# Designing a nanobody against sulfide:quinone oxidoreductase

The target is sulfide:quinone oxidoreductase from Nitrosomonas, or possibly one domain of it. The site of interest is largely helical, with a neighboring strand and loops.

Target sequence: MSIVTTKLDEKLFITGQISVDDLAEIATAGYQSIICNRPDHEEGETQPTSLELEKAARILGINFIYLPIEVGPVSTRKIESFNKLLTELPGPILAFCNTGNRARALYELN

The binder is a 124-residue nanobody, starting as: EVQLVESGGGLVQPGGSLRLSCAASGRTSSDDAMGWYRQAPGKGRELVAGILLSGDLTGYADSVKGRFTISRDNAKNTLYLQMNSLRPEDTAVYYCAFIRRIPRGSYYRIRLYWGQGTLVTVSS

A model of the two together, with the target as the first chain:
């Protein structure tokens, strides 16, 4: 796998920004679900949109959920939503933002 | 269980055409997906084209749009990739994939099956 992932628990892995071209590798590695924690348009034209990634993920059969987390304090509602996804989504789950740090912070606030 | 048998690879000149076939055996569902992937030397495996077995969605990598066409013969359970206007950068091992999709609540659990691959070489 050329993308660098970090395992946070049995079901959850994190990484930095992914692209459409990474999705075949992600599927081959056995990931069942992707959570996109990076808000669209955070880096302008070089950032793939969540819609572009979702379309590509659907063809591969991978579940794709957009749960954007802005830089700064995270609302209780966003934490609860993330925890619900971790329960309901089939794993392994790959969560990402720009660097993975926001996804890590969401997990660690539990 | 799904078994995949690929054929149609070979050596072809730039600008030429090839048609890849992938015969799938075993039970299928309209929820399932199939696709063609490729791996060039020193690179990761990338999606070339994919199709949902319902027929509702097809998709192509940008690098092959307008040149490649994915299709399926439902009666023969066979996936095709028609490759036209081939370029040297299309040289790769092409893999057929079957994606079994099992509904689990609002989501799908997937199981991915790969063929053995067929080599396509585009060279003068």
């Amino acid at each position: 796998m050329s993308i660098v992932t970090t395992k946070l628990d049995e079901k959850l892995f994190i990484t930095g920004q992914i692209s459409v071209d990474d999705l075949a590798e992600i599927a081959t590695a056995g990931y069942q679900s992707i959570i996109c924690n990076r808000p669209d348009h955070e880096e302008g034209e070089t950032q793939p949109t969540s819609l572009e990634l979702e379309k590509a993920a659907r063809i591969l059969g991978i579940n794709f959920i957009y749960l954007p987390i802005e830089v700064g304090p995270v609302s209780t509602r966003k934490i609860e939503s993330f925890n619900k996804l971790l329960t309901e989504l089939p794993g392994p789950i790959l969560a990402f933002c720009n660097t993975g740090n926001r996804a890590r912070a969401l997990y660690e606030l539990n | 269980e799904v078994q995949l048998v690929e054929s149609g690879g070979g050596l072809v000149q730039p600008g030429g055409s090839l048609r890849l076939s992938c015969a799938a055996s075993g039970r299928t569902s309209s929820d399932d997906a199939m696709g063609w992937y490729r791996q060039a030397p020193g690179k990761g495996r990338e999606l070339v084209a994919g199709i949902l077995l319902s027929g509702d969605l097809t998709g192509y990598a940008d690098s092959v749009k307008g040149r490649f066409t994915i299709s399926r013969d439902n009666a023969k359970n066979t996936l095709y990739l028609q490759m036209n206007s081939l370029r040297p950068e299309d040289t790769a091992v092409y893999y057929c994939a079957f994606i079994r999709r099992i509904p689990r609540g609002s989501y799908y659990r997937i199981r991915l099956y790969w063929g053995q691959g067929t080599l396509v070489t585009v060279s003068s």

Every structure and binding outcome here is computed, and none is measured. Numbering runs sequentially along each chain, without an antibody scheme. Each variant is made by mutating the incumbent, the best binder so far.

## 1. L52F and Y108V

Problem: L52 in CDR2 grazes target R58, and Y108 in CDR3 makes a backbone hydrogen bond to target N63. Is the L52F, Y108V variant a stronger or weaker binder than the incumbent?

Solution: Much weaker, by prediction, so the starting design stays. No reliable binding arrangement emerges, and the blame cannot be divided between the mutations.

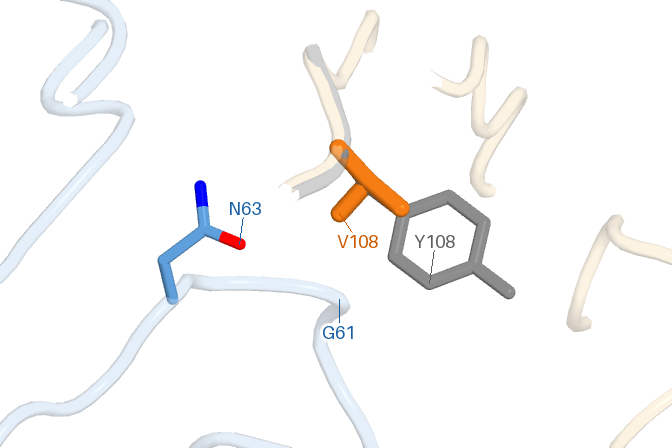
Y108V beside target G61 and N63, with the old side chain gray, the new one orange and target residues blue. The close-ups each come from a single predicted structure, whose polar contacts are dashed; the text counts only contacts that most of the models share.

## 2. I110L

Problem: I110 in CDR3 rests against target G61 and makes a backbone hydrogen bond to target Q32. True or false: I110L changes binding very little.

Solution: False; predicted binding deteriorates, and the nanobody's placement becomes uncertain. Leucine matches isoleucine in size, so the position of the branch probably matters.

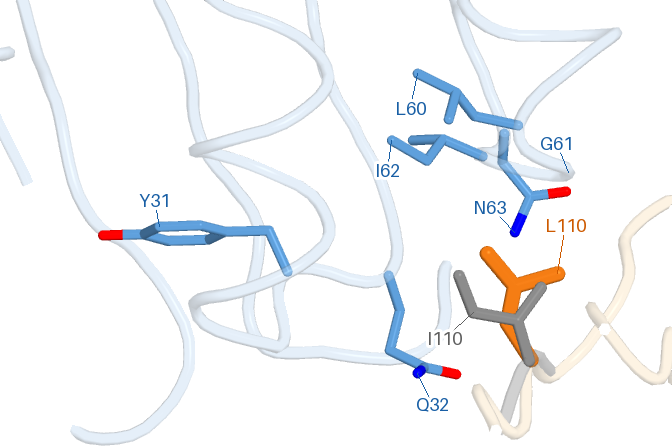
I110L among target Y31, Q32 and L60 through N63.

## 3. R109N

Problem: R109 in CDR3 brushes target Q32, P90 and G91. Does the R109N variant gain or lose affinity?

Solution: Neither; predicted affinity is about unchanged, and the incumbent stays. Asparagine still skims target Q32 and P90, suggesting that arginine's length and charge add little here.

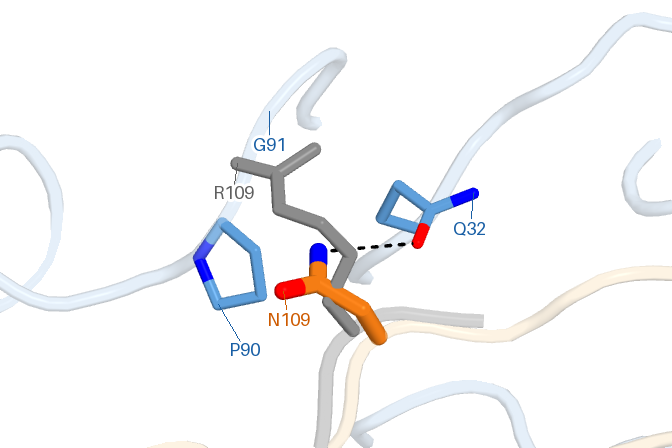
R109N near target Q32, P90 and G91.

## 4. G50S

Problem: G50 in CDR2 lies just within reach of target I59. Does G50S undermine what the incumbent already does well?

Solution: Yes, it undermines predicted binding, and no dependable pose is found. Glycine may leave needed room or permit a backbone shape that serine resists.

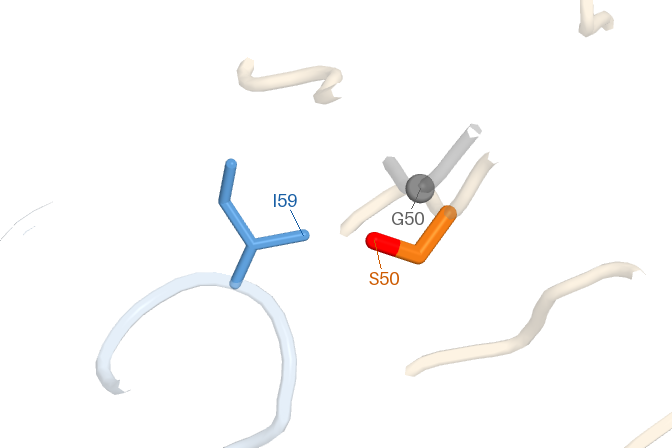
G50S beside target I59.

## 5. R101G

Problem: R101 in CDR3 leans on target G61. Suppose someone swaps in R101G. Would that be an upgrade for binding?

Solution: No, a predicted downgrade, with no clear docking position. Removing the side chain presumably costs that packing and may also loosen the loop.

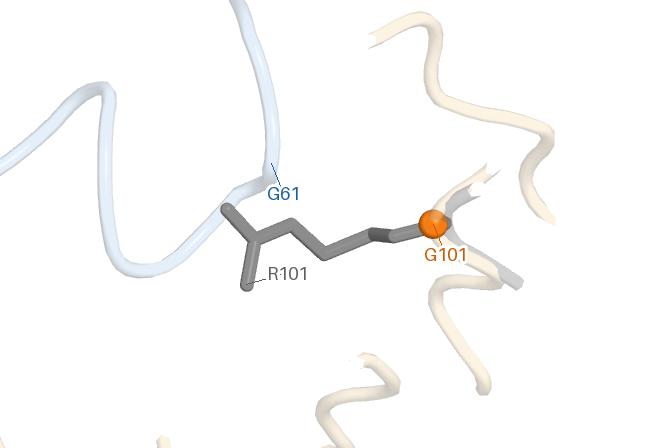
R101G near target G61, with the variant laid onto the earlier design's pose.

## 6. Y107K and Y108S

Problem: Y107 in CDR3 lies against target N63, I65, E88, L89 and P90, while Y108 has its backbone bond to target N63. Is the Y107K, Y108S variant stronger or weaker than the incumbent?

Solution: Far weaker in the prediction, which yields no trustworthy complex. Two polar replacements for aromatic rings plausibly suit this partly hydrophobic patch poorly, though their effects cannot be separated.

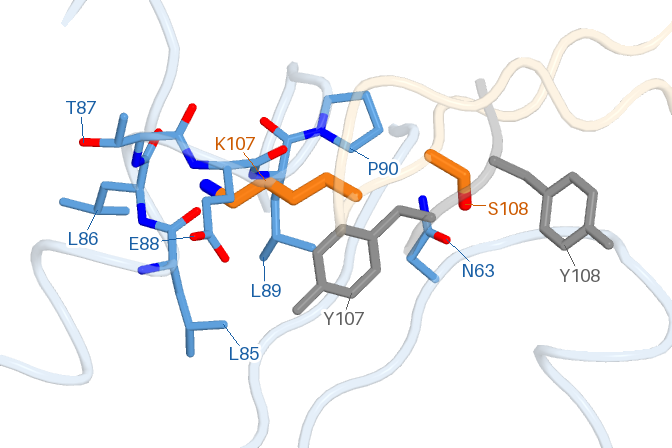
Y107K and Y108S laid onto the earlier design's pose, near target N63 and L85 through P90.

## 7. G50W and Y107M

Problem: G50 sits at the edge of target I59, and Y107 covers the patch around target L89. True or false: G50W with Y107M changes binding very little.

Solution: False; computed binding deteriorates sharply, leaving the pose unresolved. Tryptophan may crowd a position where even serine fares poorly, and methionine lacks tyrosine's flat face. Either could be responsible.

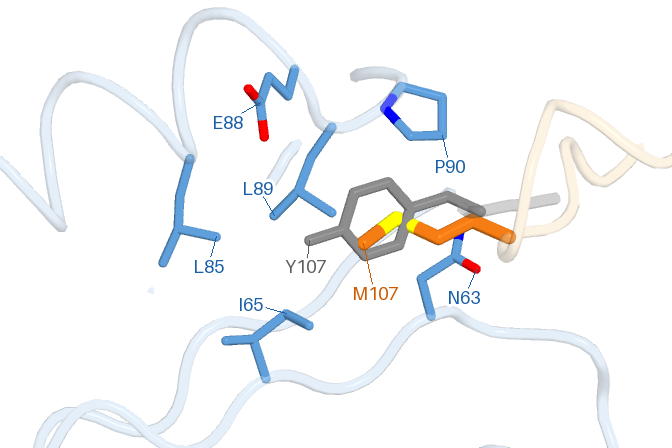
Y107M with target N63, I65, L85, E88, L89 and P90.

## 8. R100L

Problem: R100 in CDR3 has no consistent contact with the target. Tell me whether the R100L variant gains or loses affinity.

Solution: Neither; expected affinity holds level, and the mutation is not kept. Leucine finds no regular partner either, which probably explains why losing the charge matters so little.

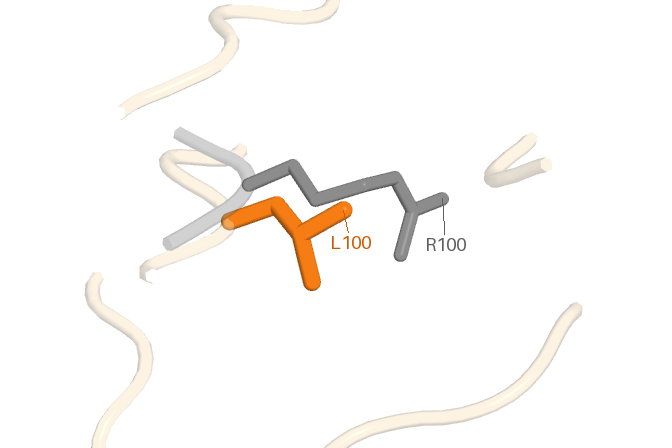
R100L, with no target residue close enough to draw.

## 9. R109K

Problem: R109 has only glancing contact with target Q32, P90 and G91. Does R109K undermine the incumbent?

Solution: No, it keeps pace in the prediction, without replacing it. Lysine brushes target Q32 and P90, as asparagine does, so this position seems to accept polar side chains with or without positive charge.

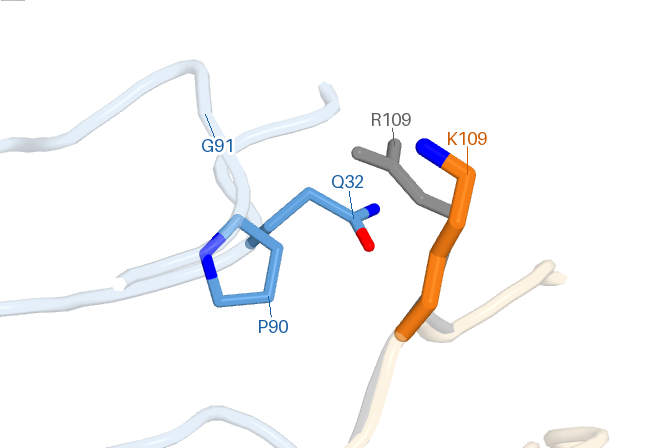
R109K near target Q32, P90 and G91.

## 10. Y108L

Problem: Y108 meets target N63 through a backbone hydrogen bond. Suppose someone swaps in Y108L alone. Would that be an upgrade?

Solution: Yes, a large predicted upgrade, and this variant becomes the incumbent. Leucine keeps the bond and adds packing against target G61. Elsewhere, binder R109, I110 and W114 gain packing against target P90, L60 and A24 respectively, while Y107 loses target I65. Glycine leaves the target's backbone exposed, and leucine may fit that surface better than tyrosine, letting CDR3 settle.

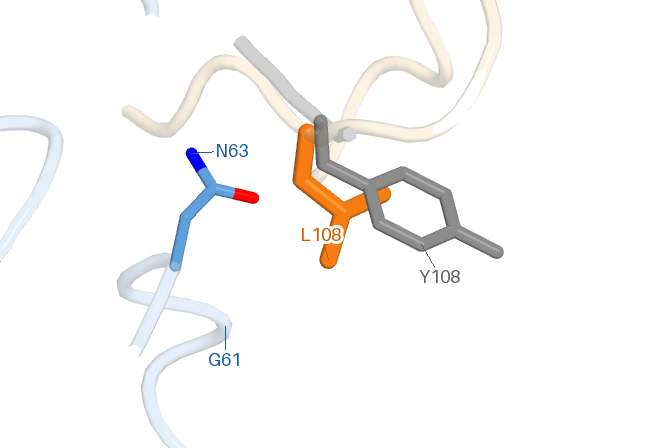
Y108L beside target G61 and N63.

## 11. L112E

Problem: L112 in CDR3 nestles against target A27 and L60. Is the L112E variant a stronger or weaker binder than the new incumbent?

Solution: Much weaker, as modelled, with no credible pose. Glutamate would bring a charge against nonpolar side chains, which probably cannot repay the cost of stripping away its water.

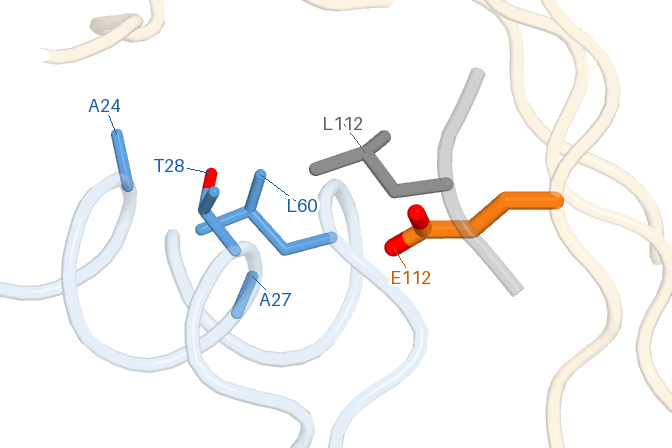
L112E among target A24, A27, T28 and L60.

## 12. I110A

Problem: I110 now presses against target L60, G61 and I62, with its backbone bond to target Q32. True or false: I110A changes binding very little.

Solution: False; predicted binding deteriorates. Alanine keeps the bond but packs only against target G61. Binder L108 loses its packing there, and W114 loses target A24 and T28. New packing by binder Y37, L52 and L57 apparently cannot compensate. Since leucine also falls short, both bulk and shape seem to count.

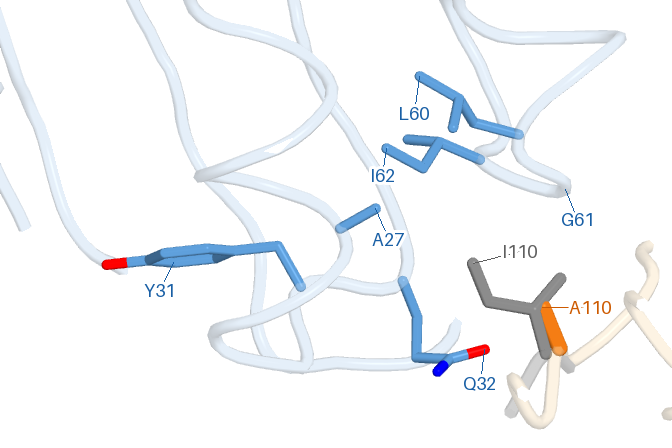
I110A among target A27, Y31, Q32, L60, G61 and I62.

## 13. R101M

Problem: In this incumbent, R101 only skims target R58 through G61. Does the R101M variant gain or lose affinity?

Solution: It loses a great deal of predicted affinity and cannot be placed reliably. Such light contacts do not explain the drop. With glycine also unfavorable, arginine's charged, hydrogen-bonding tip may be what matters.

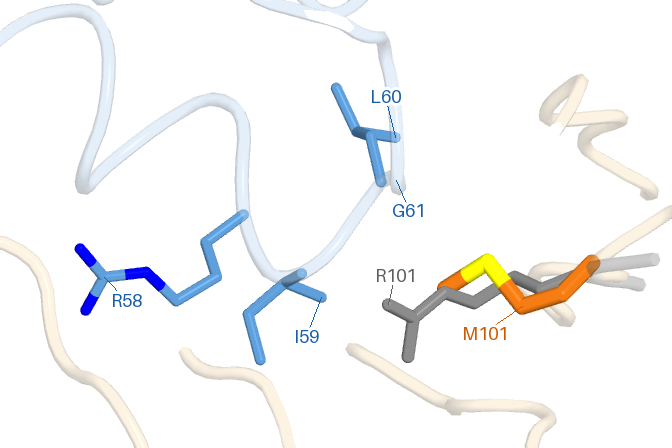
R101M laid onto the earlier design's pose, beside target R58 through G61.

## 14. L57Y

Problem: L57 in CDR2 rests on target R58 and I59. Does L57Y undermine what the incumbent already does well?

Solution: No, it builds on it: predicted binding improves, and L57Y joins Y108L in the incumbent. Tyrosine keeps both partners, while framework L47 gains packing against target I59 and binder R109 against target Q32. The broad ring may cover the helix's exposed side chains more fully.

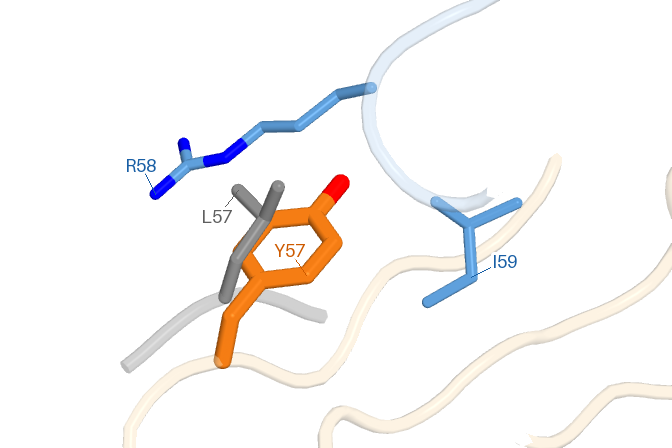
L57Y beside target R58 and I59.

## 15. A33M and I110Y

Problem: A33 in CDR1 sits against target I59. I110 contacts target L60 through I62 and bonds to target Q32. Would swapping in A33M and I110Y be an upgrade?

Solution: No, a steep predicted downgrade, with no convincing complex. Both mutations enlarge side chains that are already packed, so crowding is plausible at either position.

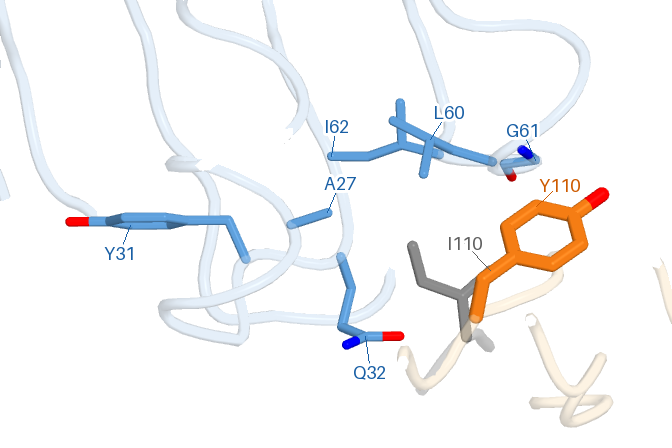
I110Y laid onto the earlier design's pose, among target A27, Y31, Q32 and L60 through I62.

## 16. I99F and Y107F

Problem: I99 in CDR3 touches target L60, and Y107 lies on target N63, E88, L89 and P90. Is the I99F, Y107F variant stronger or weaker than the incumbent?

Solution: Far weaker by computation, and its orientation is uncertain. A ring may not fit at binder position 99, or the hydroxyl of Y107 may matter; this pair cannot distinguish the two.

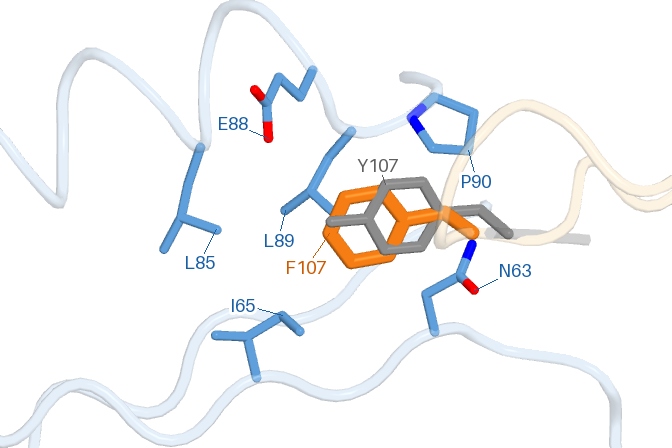
Y107F with target N63, I65, L85, E88, L89 and P90.

## 17. Y57L and L112F

Problem: Y57 covers target R58 and I59, while L112 meets target A27 and L60. True or false: Y57L with L112F changes binding very little.

Solution: False; predicted binding deteriorates greatly, and no pose can be trusted. Y57L undoes an earlier gain, but previous incumbents dock with leucine there, so phenylalanine may add a problem of bulk.

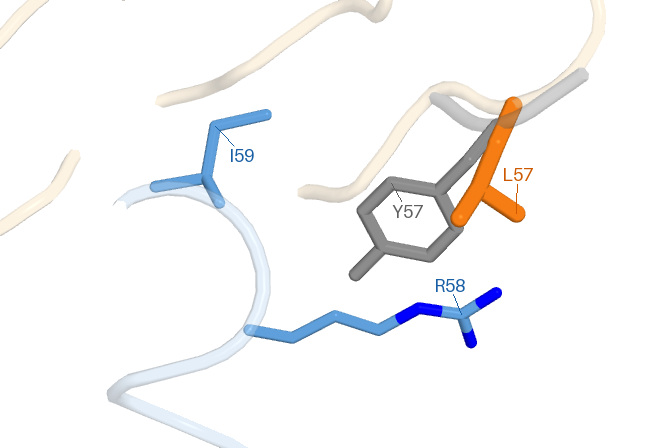
Y57L laid onto the earlier design's pose, beside target R58 and I59.

## 18. I51V and R104S

Problem: I51 in CDR2 grazes target I59, and R104 in CDR3 has no lasting target contact. Tell me whether the I51V, R104S variant gains or loses affinity.

Solution: It gains predicted affinity, and both mutations enter the incumbent. V51 still grazes target I59 and S104 just reaches target E88, but the pose shifts. Binder D31 gains a salt bridge and a backbone hydrogen bond with target R58, and framework Y37 bonds to the backbone of target I59.

Binder A33 and Y37 give up packing against target I59 and A24 respectively, and binder E46 no longer sits near the like charge of target D21. The gain probably comes from this repositioning, which neither mutation can claim alone.

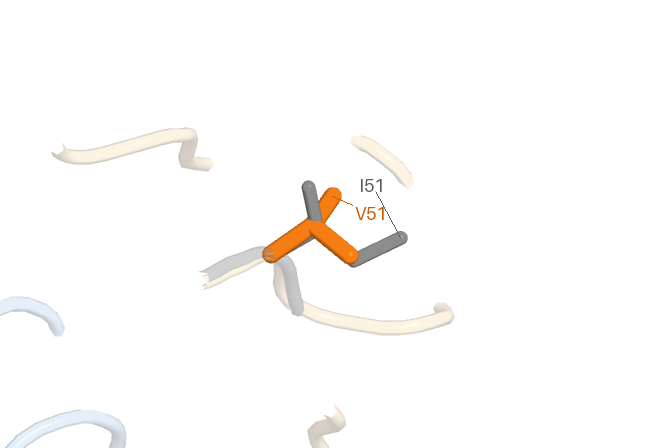
I51V with the old binder laid onto the new pose and no target residue close enough to draw.

## 19. L52I

Problem: L52 now lies against target K55 and R58. Suppose someone swaps in L52I. Would that be an upgrade?

Solution: No, more of a wash in predicted binding, so leucine stays. Isoleucine keeps both partners, whose long, flexible side chains can probably adjust to either shape.

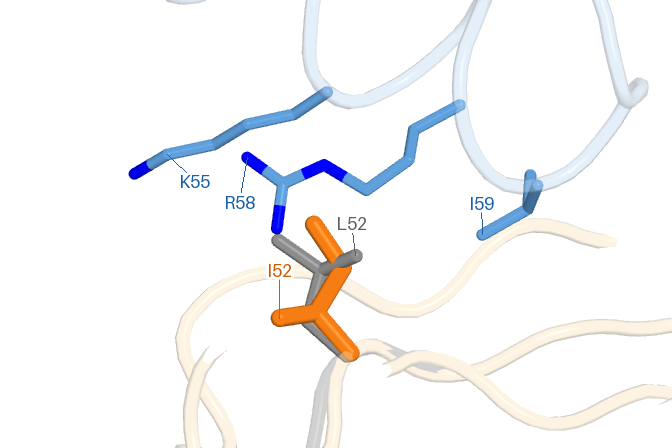
L52I near target K55, R58 and I59.

## What the target wants from a binder

The best design is variant 18, carrying I51V, L57Y, R104S and Y108L. It is predicted to bind far better than the start, with a confidently modelled interface.

Final sequence: EVQLVESGGGLVQPGGSLRLSCAASGRTSSDDAMGWYRQAPGKGRELVAGVLLSGDYTGYADSVKGRFTISRDNAKNTLYLQMNSLRPEDTAVYYCAFIRRIPSGSYLRIRLYWGQGTLVTVSS

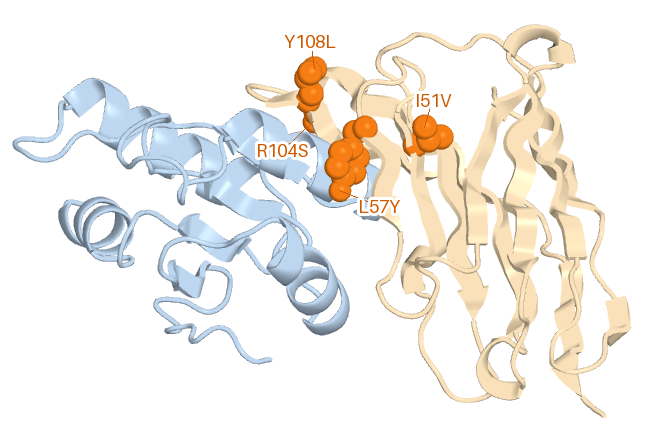
The final complex, with the target pale blue, the binder pale orange and side chains that differ from the start as orange spheres.

The predictions favor hydrophobic and aromatic cover for the target helix around K55 through L60, supplied by binder L47, L52, Y57 and I99. Polar contacts complete it: binder D31 pairs with target R58, and Y37 bonds to the backbone of target I59 and L60. Binder R101 forms a salt bridge with target E54 in the final pose, despite lying near positive target R58.

Further along CDR3, binder S106 hydrogen-bonds to target E88, and Y107 spans target N63, I65, E88 and L89. Binder I110 now packs against target R58, G61 and N63, with its backbone bond going to that asparagine. Single mutations favor tyrosine at binder position 57, arginine at 101, leucine at 108 and isoleucine at 110. Positions 52, 100 and 109 tolerate the single substitutions tried.

The predictions disfavor enlarging binder G50, reshaping or trimming I110, removing the charged tip of R101 and putting an acid in place of L112. Keeping Y107 and avoiding extra bulk at binder positions 33, 99 and 112 also look prudent, though that evidence comes only from paired mutations.